The target is a type II toxin-antitoxin system HicA family toxin.

Target sequence: MRRKKYTKIPAISGKKLIRLLKKDGWNRARNTSDGMCLKKKVGNRIRVTYIDNTSKSLPIGTLMAILSDKQTGLGKKGLLELINRYGL

Starting nanobody, numbered sequentially along the chain: QVQLVESGGGLVQAGGSLRLSCAASGFTSRIIITHWYRQAPGKEREWVAAIFVDGGETHYADSVKGRFTISRDNAKNTVYLQMNSLKPEDTAVYYCNVNAVTPSLRLPPYWGQGTQVTVSS

Backbone model:
């Protein structure tokens, strides 16, 4: 069965995004009561992101901040690639 | 209102030691990680070390492993960089950089103004 292919970022929950990032080599730095800090060494630095561990869809502003160069650096294209590779 | 103040820089001979401090104040949000970066004249800013507040997990650039130690005093909200066996190539302005969780669950970066370290041969 062929998986749905996304051309635009769908609504995505914090829990689903955490799962996708773990498949992309991000590791837990710590849990909090509300979310998870993930880390990954990318190039010559350690990158961090913080994601609310919720089943609710992330607000678009929150999602864009997570994808930005200040956090994961994935961008929209990087997230789409993960979604299409691993499933939403 | 949010401030990061680096201190402890100075002039030291090769083989010497310095301890840098990064004091954080005015943070109403939770600090997750503190980094040290450095920038030598004419070079790009280089990541040096990081410490996570929770659990104290530390990370180092290969160029400083075994010589530099990052640590944190939670009571003072201060992070330290102990620099031993200093080399002329460690000469740079050292910046502390903090990521904190905000109400919007963002990790905005905060930067100090830097402290000069000069290692003479």
């Amino acid at each position: 069965m062929r998986r749905k292919k996304y051309t635009k970022i769908p609504a995505i929950s914090g829990k689903k995004l955490i799962r996708l990032l773990k498949k992309d080599g991000w590791n837990r730095a710590r849990n909090t009561s509300d979310g998870m800090c993930l880390k990954k060494k990318v190039g010559n630095r350690i990158r961090v992101t913080y994601i609310d561990n919720t089943s609710k869809s992330l607000p678009i502003g929150t999602l864009m901040a997570i994808l930005s160069d200040k956090q994961t650096g994935l961008g929209k294209k990087g997230l789409l690639e993960l979604i299409n590779r691993y499933g939403l | 209102q949010v401030q990061l103040v680096e201190s402890g820089g100075g002039l030291v001979q090769a083989g010497g030691s310095l301890r840098l401090s990064c004091a954080a104040s005015g943070f109403t949000s939770r600090i997750i990680i503190t980094h040290w970066y450095r920038q030598a004249p004419g070079k790009e800013r280089e990541w040096v070390a990081a410490i996570f507040v929770d659990g104290g997990e530390t990370h180092y650039a290969d160029s400083v492993k075994g010589r530099f130690t990052i640590s944190r005093d939670n009571a003072k909200n201060t992070v330290y960089l102990q620099m031993n066996s200093l080399k002329p190539e460690d000469t740079a302005v050292y910046y502390c950089n903090v990521n904190a969780v905000t109400p919007s669950l963002r990790l905005p970066p905060y930067w100090g103004q830097g402290t000069q370290v000069t290692v003479s041969s």

All structures and binding outcomes here are computational predictions, and none has been measured.

What do A50D and H59Y do to the starting design, our first reference? Both sit in the nanobody's CDR2, where A50 grazes target I46 and H59 rests against it.

Prediction: Design 1 is expected to impair binding, and the model cannot place it reliably on the target. A charged aspartate may be unwelcome beside a hydrophobic isoleucine, though the larger tyrosine could also be responsible.

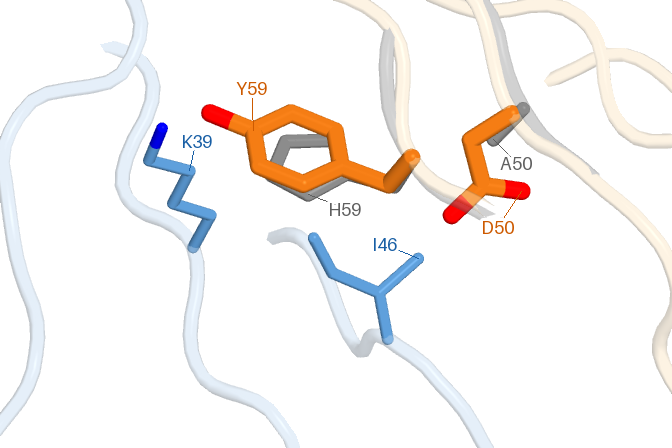
H59Y and A50D are laid onto the reference pose near target K39 and I46, with old side chains in gray, new ones in orange and target residues in blue. Only one of the repeated predictions is pictured each time, with dashes for its possible hydrogen bonds; a bond that most other predictions lack is treated as absent in the text.

How does the nanobody respond to two new aromatic rings, R30Y and N99F? Its R30, in CDR1, lies near the like charge of the target's own R30, while N99, in CDR3, touches target V48.

Prediction: Design 2 leaves computed binding about the same, so the reference stays. Y30 finds no stable partner, while F99 reaches target V48, T49, Y50 and Q71. The pose shifts: nanobody Y37 gains a hydrogen bond to target R45, but F52 loses target A29 and L107 loses target V48 and T49. Gains and losses may cancel.

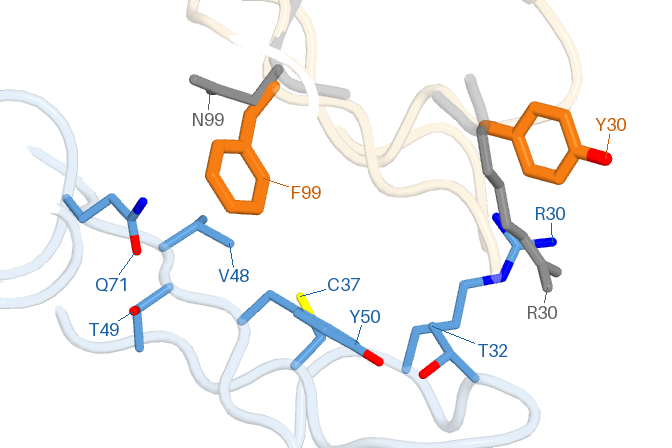
N99F and R30Y are shown with target R30, V48, T49, Y50 and Q71.

What about R30T with F52M? The first removes the same positive charge from CDR1. The second replaces a CDR2 ring that lies against target A29, K39, I46 and V48.

Prediction: Design 3 is predicted to impair binding and yields no dependable pose. Flexible methionine may cover this largely nonpolar patch less well than a flat ring, although the two substitutions are not tested separately.

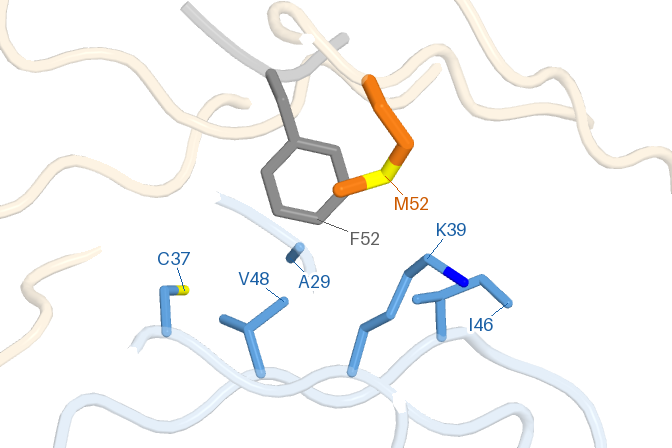
F52M is shown with target A29, C37, K39, I46 and V48.

What happens with I32V, T34V, E57H and N99D together? In CDR1, I32 contacts target C37 and T34 has no regular partner. E57 in CDR2 forms a salt bridge with target K39, and N99 touches target V48.

Prediction: Modelled binding is greatly impaired in design 4, whose placement is uncertain. Plausible costs include removing the acid beside target K39 and putting a charge next to hydrophobic V48.

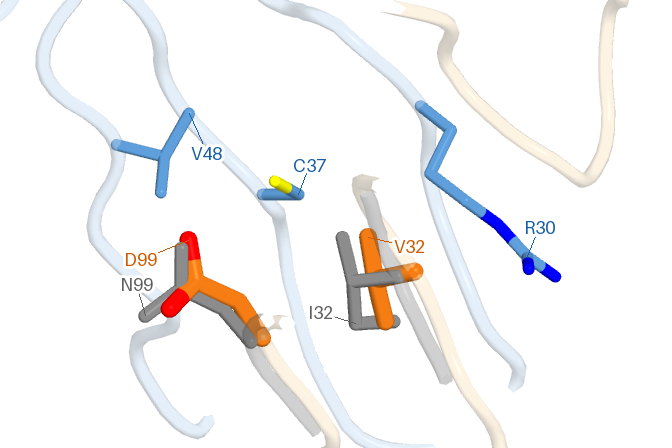
I32V and N99D are overlaid on the reference pose beside target R30, C37 and V48.

What follows from D54Q, E57Y and R106Q, which each remove a charge? The CDR2 acids D54 and E57 pair with target R30 and K39, respectively. R106, in CDR3, only brushes target Q71.

Prediction: Design 5 is expected to impair binding, and no trustworthy complex emerges. Neutral side chains cannot form those salt bridges, which suggests that this basic part of the target prefers an acidic CDR2.

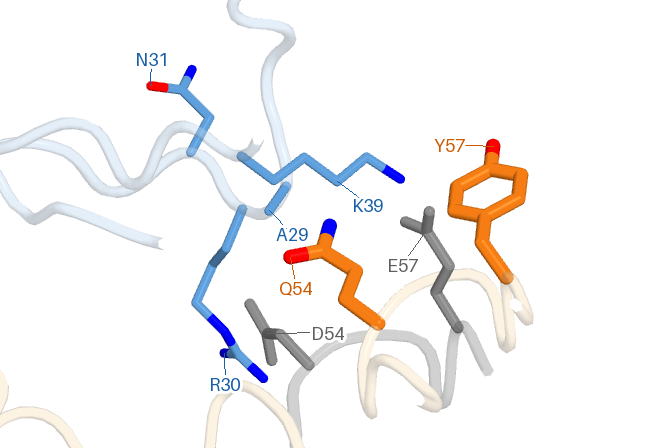
D54Q and E57Y appear with target A29, R30, N31 and K39.

What is the effect of two tryptophans, H59W and N99W? The histidine being replaced leans on target I46, and the asparagine on target V48.

Prediction: Binding is predicted to be impaired in design 6, with no well-defined pose. One of the bulky rings may crowd the interface, but this pair cannot tell us which.

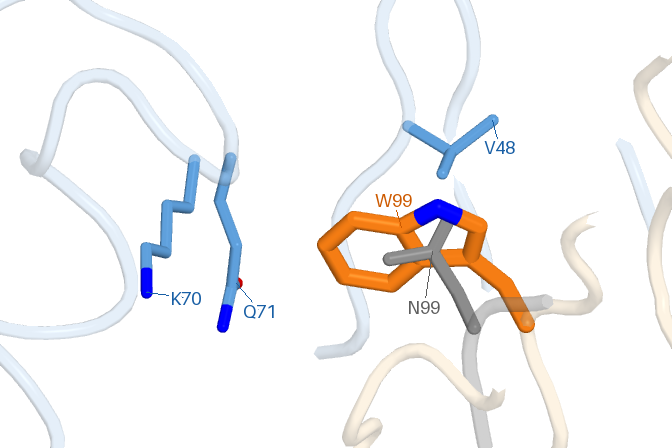
N99W is shown with target V48, K70 and Q71.

How do R30V, F52L, D54S and L105F fare? Nanobody R30 sits near target R30, with which D54 forms a salt bridge. F52 covers the patch around target V48, and L105 in CDR3 makes no lasting contact.

Prediction: Design 7 is predicted to impair binding severely and cannot be positioned with confidence. It gives up both the ring at 52 and the acid at 54, either of which could outweigh any relief from removing the repulsion between arginines.

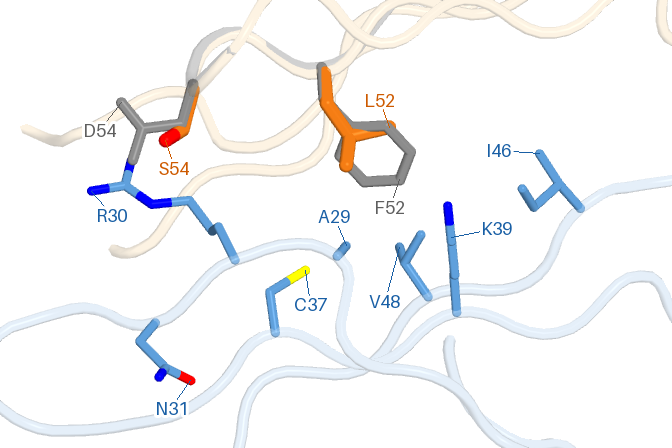
F52L and D54S are superimposed on the reference pose near target A29, R30, K39, I46 and V48.

What do R30Y, F52Y and L107H bring? Besides replacing the CDR1 arginine near target R30, they add polar groups at F52, which meets target A29, K39, I46 and V48, and at CDR3's L107, which lies along target V48, T49 and Y50.

Prediction: Design 8 strongly impairs computed binding and has no reliable pose. R30Y was part of a neutral design earlier, so suspicion falls on the other two. Burying a hydroxyl or an imidazole without a hydrogen-bond partner is generally costly.

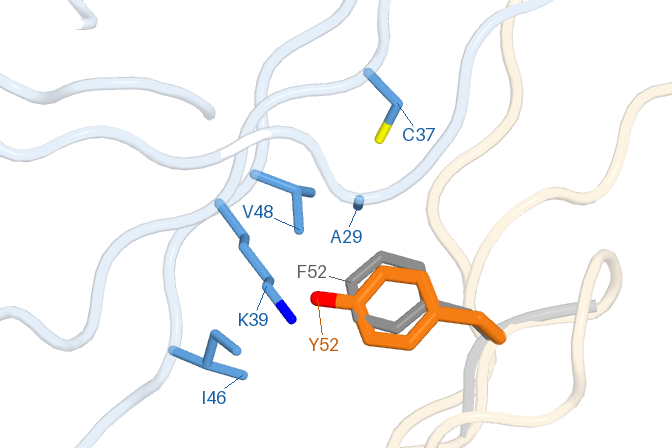
F52Y is laid onto the reference pose among target A29, C37, K39, I46 and V48.

What comes of D54E, L105K and L107F? D54 pairs with target R30, L105 has no consistent partner, and L107 rests on the target strand running from V48 to Y50.

Prediction: Design 9 is predicted to improve binding greatly and becomes the reference. E54 keeps the salt bridge, while K105 reaches target D34 and D52, forming a salt bridge with the latter. F107 retains the strand contacts and extends to target Q71, adding a backbone hydrogen bond, although nanobody N99 loosens from target V48. A new charge pair and a broader nonpolar surface probably share the credit.

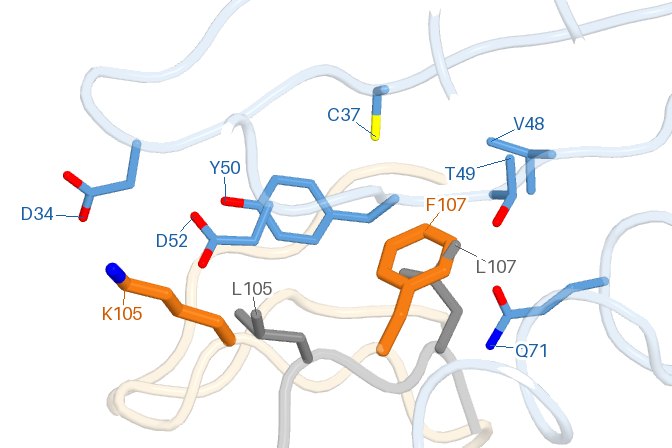
L107F and L105K are shown with target D34, V48, T49, Y50, D52 and Q71.

Where do I33W and E57Q take this new reference? I33, in CDR1, sits against target V48, and E57 supplies the negative charge beside target K39.

Prediction: Design 10 is expected to impair binding sharply, leaving its pose unresolved. Tryptophan may be too large for the space at V48, and glutamine keeps the shape of glutamate without its charge.

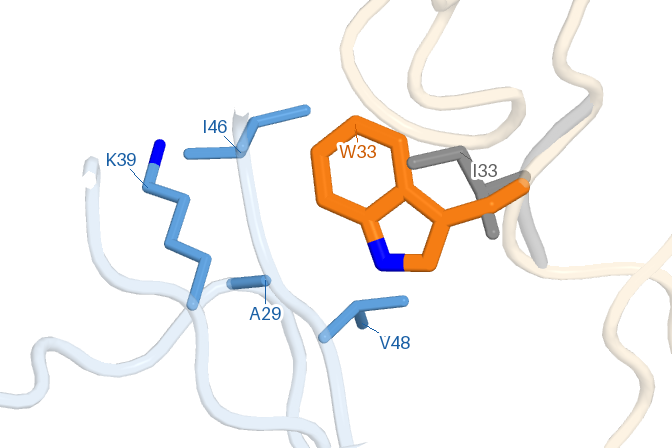
I33W is overlaid on the reference pose with target A29, K39, I46 and V48.

What happens with I33V, N99W, R106L and P109Q? I33 contacts target V48. The CDR3 residues make only glancing contacts: N99 with target V48, R106 with T62 and P109 with K70.

Prediction: Modelled binding improves, and design 11 becomes the reference. V33 still meets target V48, and L106 and Q109 remain peripheral. W99 now lies against target K70 and Q71, while F107 loses its packing with Q71 and E57 settles closer to target K39.

The broad tryptophan ring, well suited to lying along long side chains, is a plausible source of the gain. Since N99W also appeared in design 6, its value may depend on the accompanying substitutions.

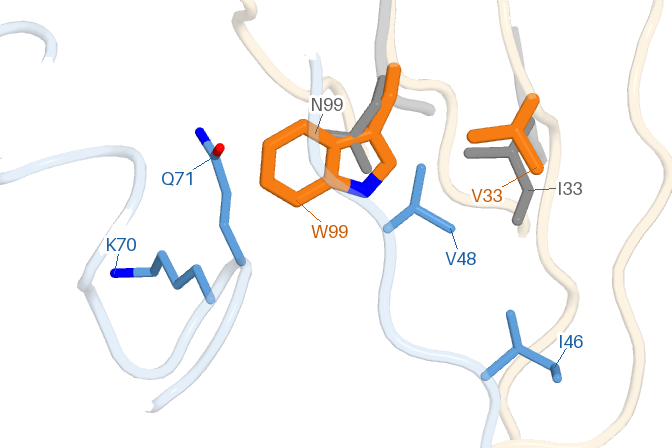
N99W and I33V appear with target I46, V48, K70 and Q71.

How does the design respond to E57D and P108V? E57 now touches target K39, forms a salt bridge with it and hydrogen bonds to the backbone of target R30. P108, in CDR3, makes no sustained contact.

Prediction: Design 12 is predicted to improve binding and takes over as the reference. D57 keeps only the salt bridge, and V108 has no regular partner either. Elsewhere, H59 gains a hydrogen bond to target K39, framework D62 pairs with target K41, and F107 regains target Q71. The shorter acid may let its neighbors settle, or losing the proline may relax CDR3.

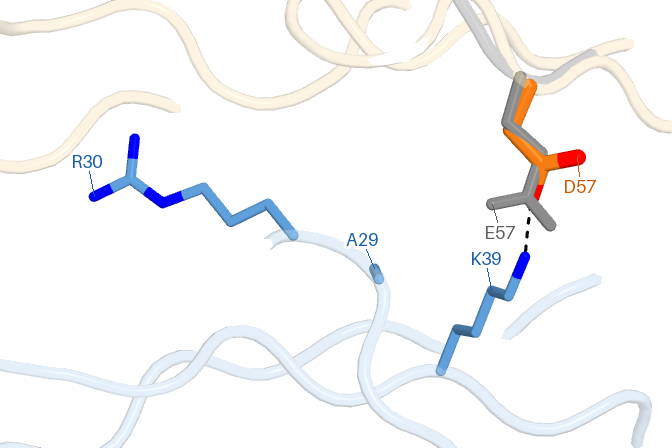
E57D is shown with target A29, R30 and K39.

What do F52L, E54K and F107I do? F52 lies against target A29, K39 and V48, E54 by now only skims target R30 and N31, and F107 spans target V48, T49, Y50 and Q71.

Prediction: Computed binding is impaired in design 13. L52 loses target A29, I107 loses V48, and K54 finds no partner. Nanobody I32 moves from target C37 to Y50, and H59 loses its hydrogen bond to target K39. Despite small gains at D57 and W99, the aliphatic side chains seem to cover the surface less well than the rings.

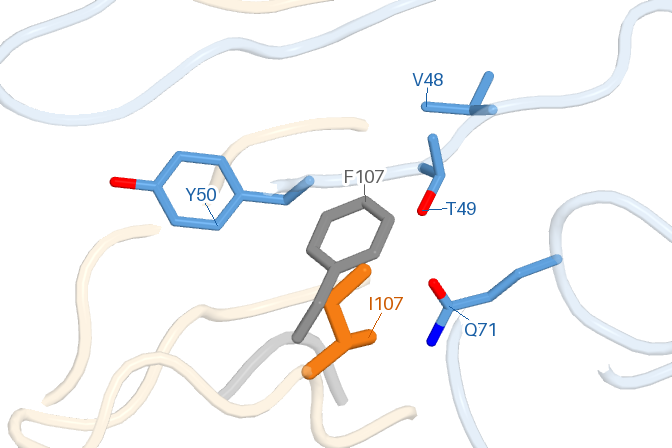
F107I is shown with target V48, T49, Y50 and Q71.

What about two positive charges, D57K and L106R? D57 forms the salt bridge with target K39, while L106 just reaches the helix residue T62 of the target.

Prediction: Design 14 is expected to impair binding. K57 hardly meets target K39, and R106 has no stable contact. E54 gains a salt bridge with target R28, but K105 loses its own with target D52. Turning an attraction to K39 into a repulsion is the likeliest cost.

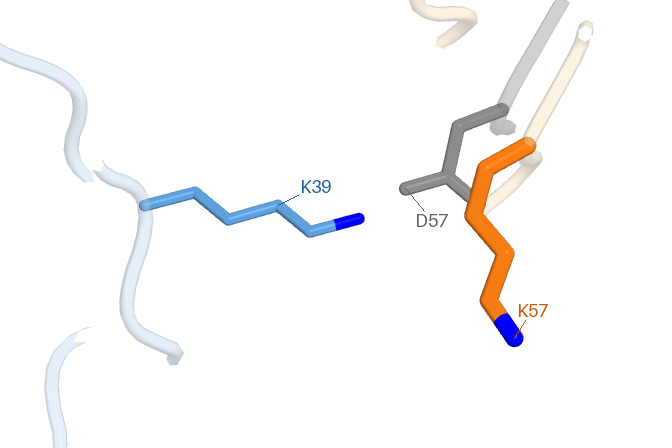
D57K is shown beside target K39.

What is the result of R30I with H59G? Nanobody R30 now lightly touches target Y50. H59 contacts target K39 and I46, and hydrogen bonds to K39.

Prediction: Design 15 leaves predicted binding essentially unchanged, and the reference is kept. I30 rests against target R30, while G59 retains only a faint contact with I46. The salt bridges from D62 to target K41 and from K105 to target D52 disappear, but E54 pairs with target R28, F52 reaches I46 and K105 touches D34. These contacts around the edge appear able to trade off against one another.

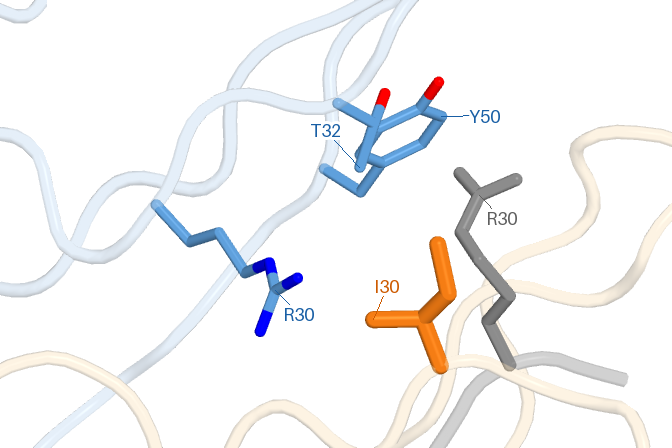
R30I is shown with target R30, T32 and Y50.

What happens when two phenylalanines become leucines, in F52L and F107L? F52 covers target A29, K39 and V48, and F107 covers target V48, T49, Y50 and Q71.

Prediction: Design 16 is predicted to impair binding substantially. L52 is left with just a slight touch on target A29, and L107 keeps T49, Y50 and Q71 but lets go of V48. Both positions thus withdraw from the same valine, which suggests that hydrophobicity needs enough reach to be useful here.

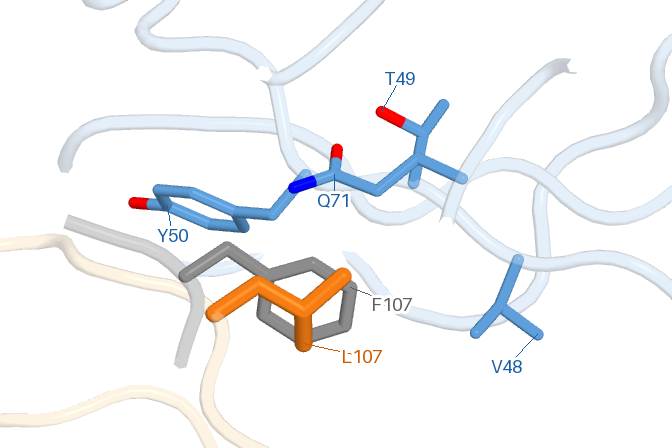
F107L is shown with target V48, T49, Y50 and Q71.

How does F107L behave alongside K105L? This restores two starting leucines, replacing the ring over target V48 to Y50 and Q71, and the lysine paired with target D52.

Prediction: Modelled binding is heavily impaired in design 17. L105 touches target D34 and Y50 but cannot form a salt bridge, while L107 keeps the same partners as the ring. Design 15 lost that bridge at no net cost, so the bridge alone is an incomplete explanation. The outcome does support the value of the lysine and phenylalanine as a pair.

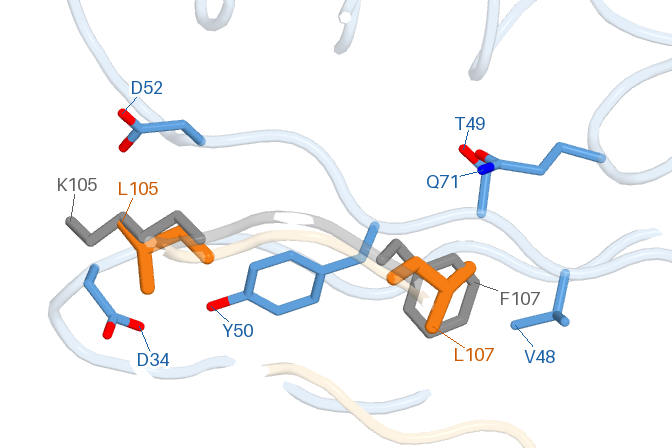
F107L and K105L appear with target D34, V48, T49, Y50, D52 and Q71.

What do V33I, T34V, W99N and F107L do together? V33 touches target V48, T34 has no steady partner, W99 lies along target K70 and Q71, and F107 spans the strand and Q71.

Prediction: Design 18 is expected to impair binding. I33 and L107 keep their positions' partners, and V34 gains none. N99 abandons target K70 and Q71 and merely grazes V48. Nanobody Q109 adds a hydrogen bond to the target K70 backbone, while D62 loses target K41. Removing both CDR3 rings probably reduces the buried surface.

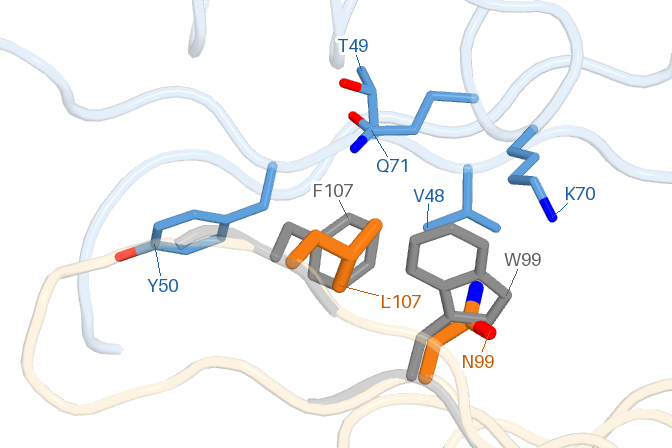
F107L and W99N are shown with target V48, T49, Y50, K70 and Q71.

What follows from F52G, D57E, V101I and Q109L? F52 rests on target A29, K39 and V48, and D57 pairs with K39. In CDR3, V101 contacts target Y50 and Q109 brushes target K70.

Prediction: Design 19 is predicted to impair binding drastically, and no credible pose is found. Glutamate at 57 was compatible with earlier references, so the gap left by deleting the side chain at 52 is the leading suspect.

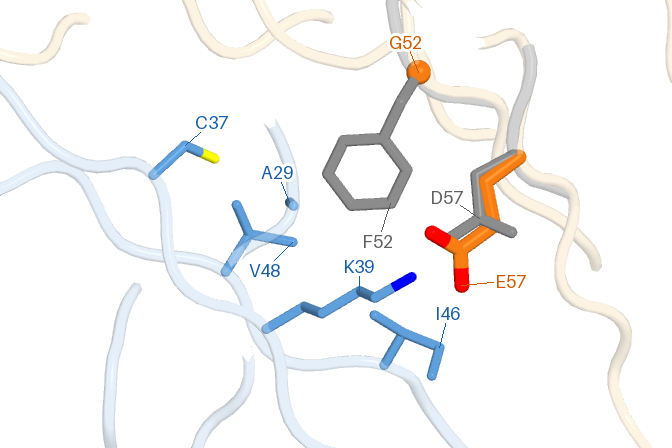
F52G and D57E are laid onto the reference pose near target A29, C37, K39, I46 and V48.

The best design overall is design 12, with a confidently modelled interface and far better predicted binding than the start. It carries I33V, D54E, E57D, N99W, L105K, R106L, L107F, P108V and P109Q.

Final sequence: QVQLVESGGGLVQAGGSLRLSCAASGFTSRIIVTHWYRQAPGKEREWVAAIFVEGGDTHYADSVKGRFTISRDNAKNTVYLQMNSLKPEDTAVYYCNVWAVTPSKLFVQYWGQGTQVTVSS

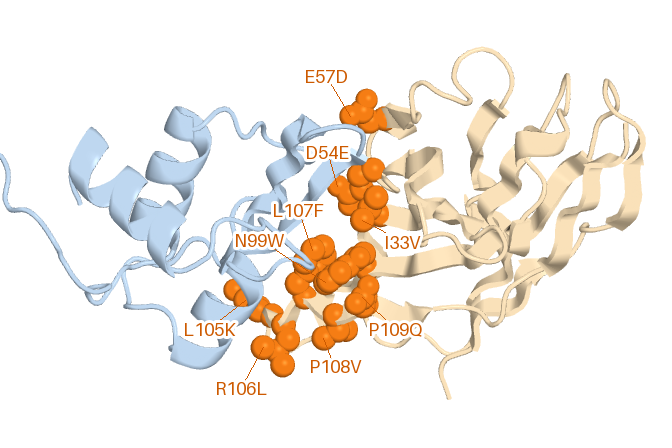
The final complex shows the target in pale blue and the nanobody in pale orange, with side chains that differ from the start as orange spheres.

For this target, the predictions favor a nonpolar center built around its V48, with phenylalanines at nanobody positions 52 and 107 and a compact aliphatic residue at 33. Around them, nanobody I32 meets target C37, V101 meets Y50, and framework W47 lies along target N44, R45 and I46. Tryptophan at 99 can extend the interface to target K70 and Q71, depending on its context.

At the edges, the predictions favor complementary charges: an acid at 57 for target K39, with aspartate in the best design, and lysine at 105 near target D34 and D52. Nanobody positions 30 and 59 look more negotiable, though large aromatics at 59 appeared only in designs with weaker predicted binding. Because the substitutions came in groups, individual effects remain inferences. The patterns to avoid are replacing F52, shrinking F107 or making it polar, crowding position 33, and neutralizing or reversing the charge at 57.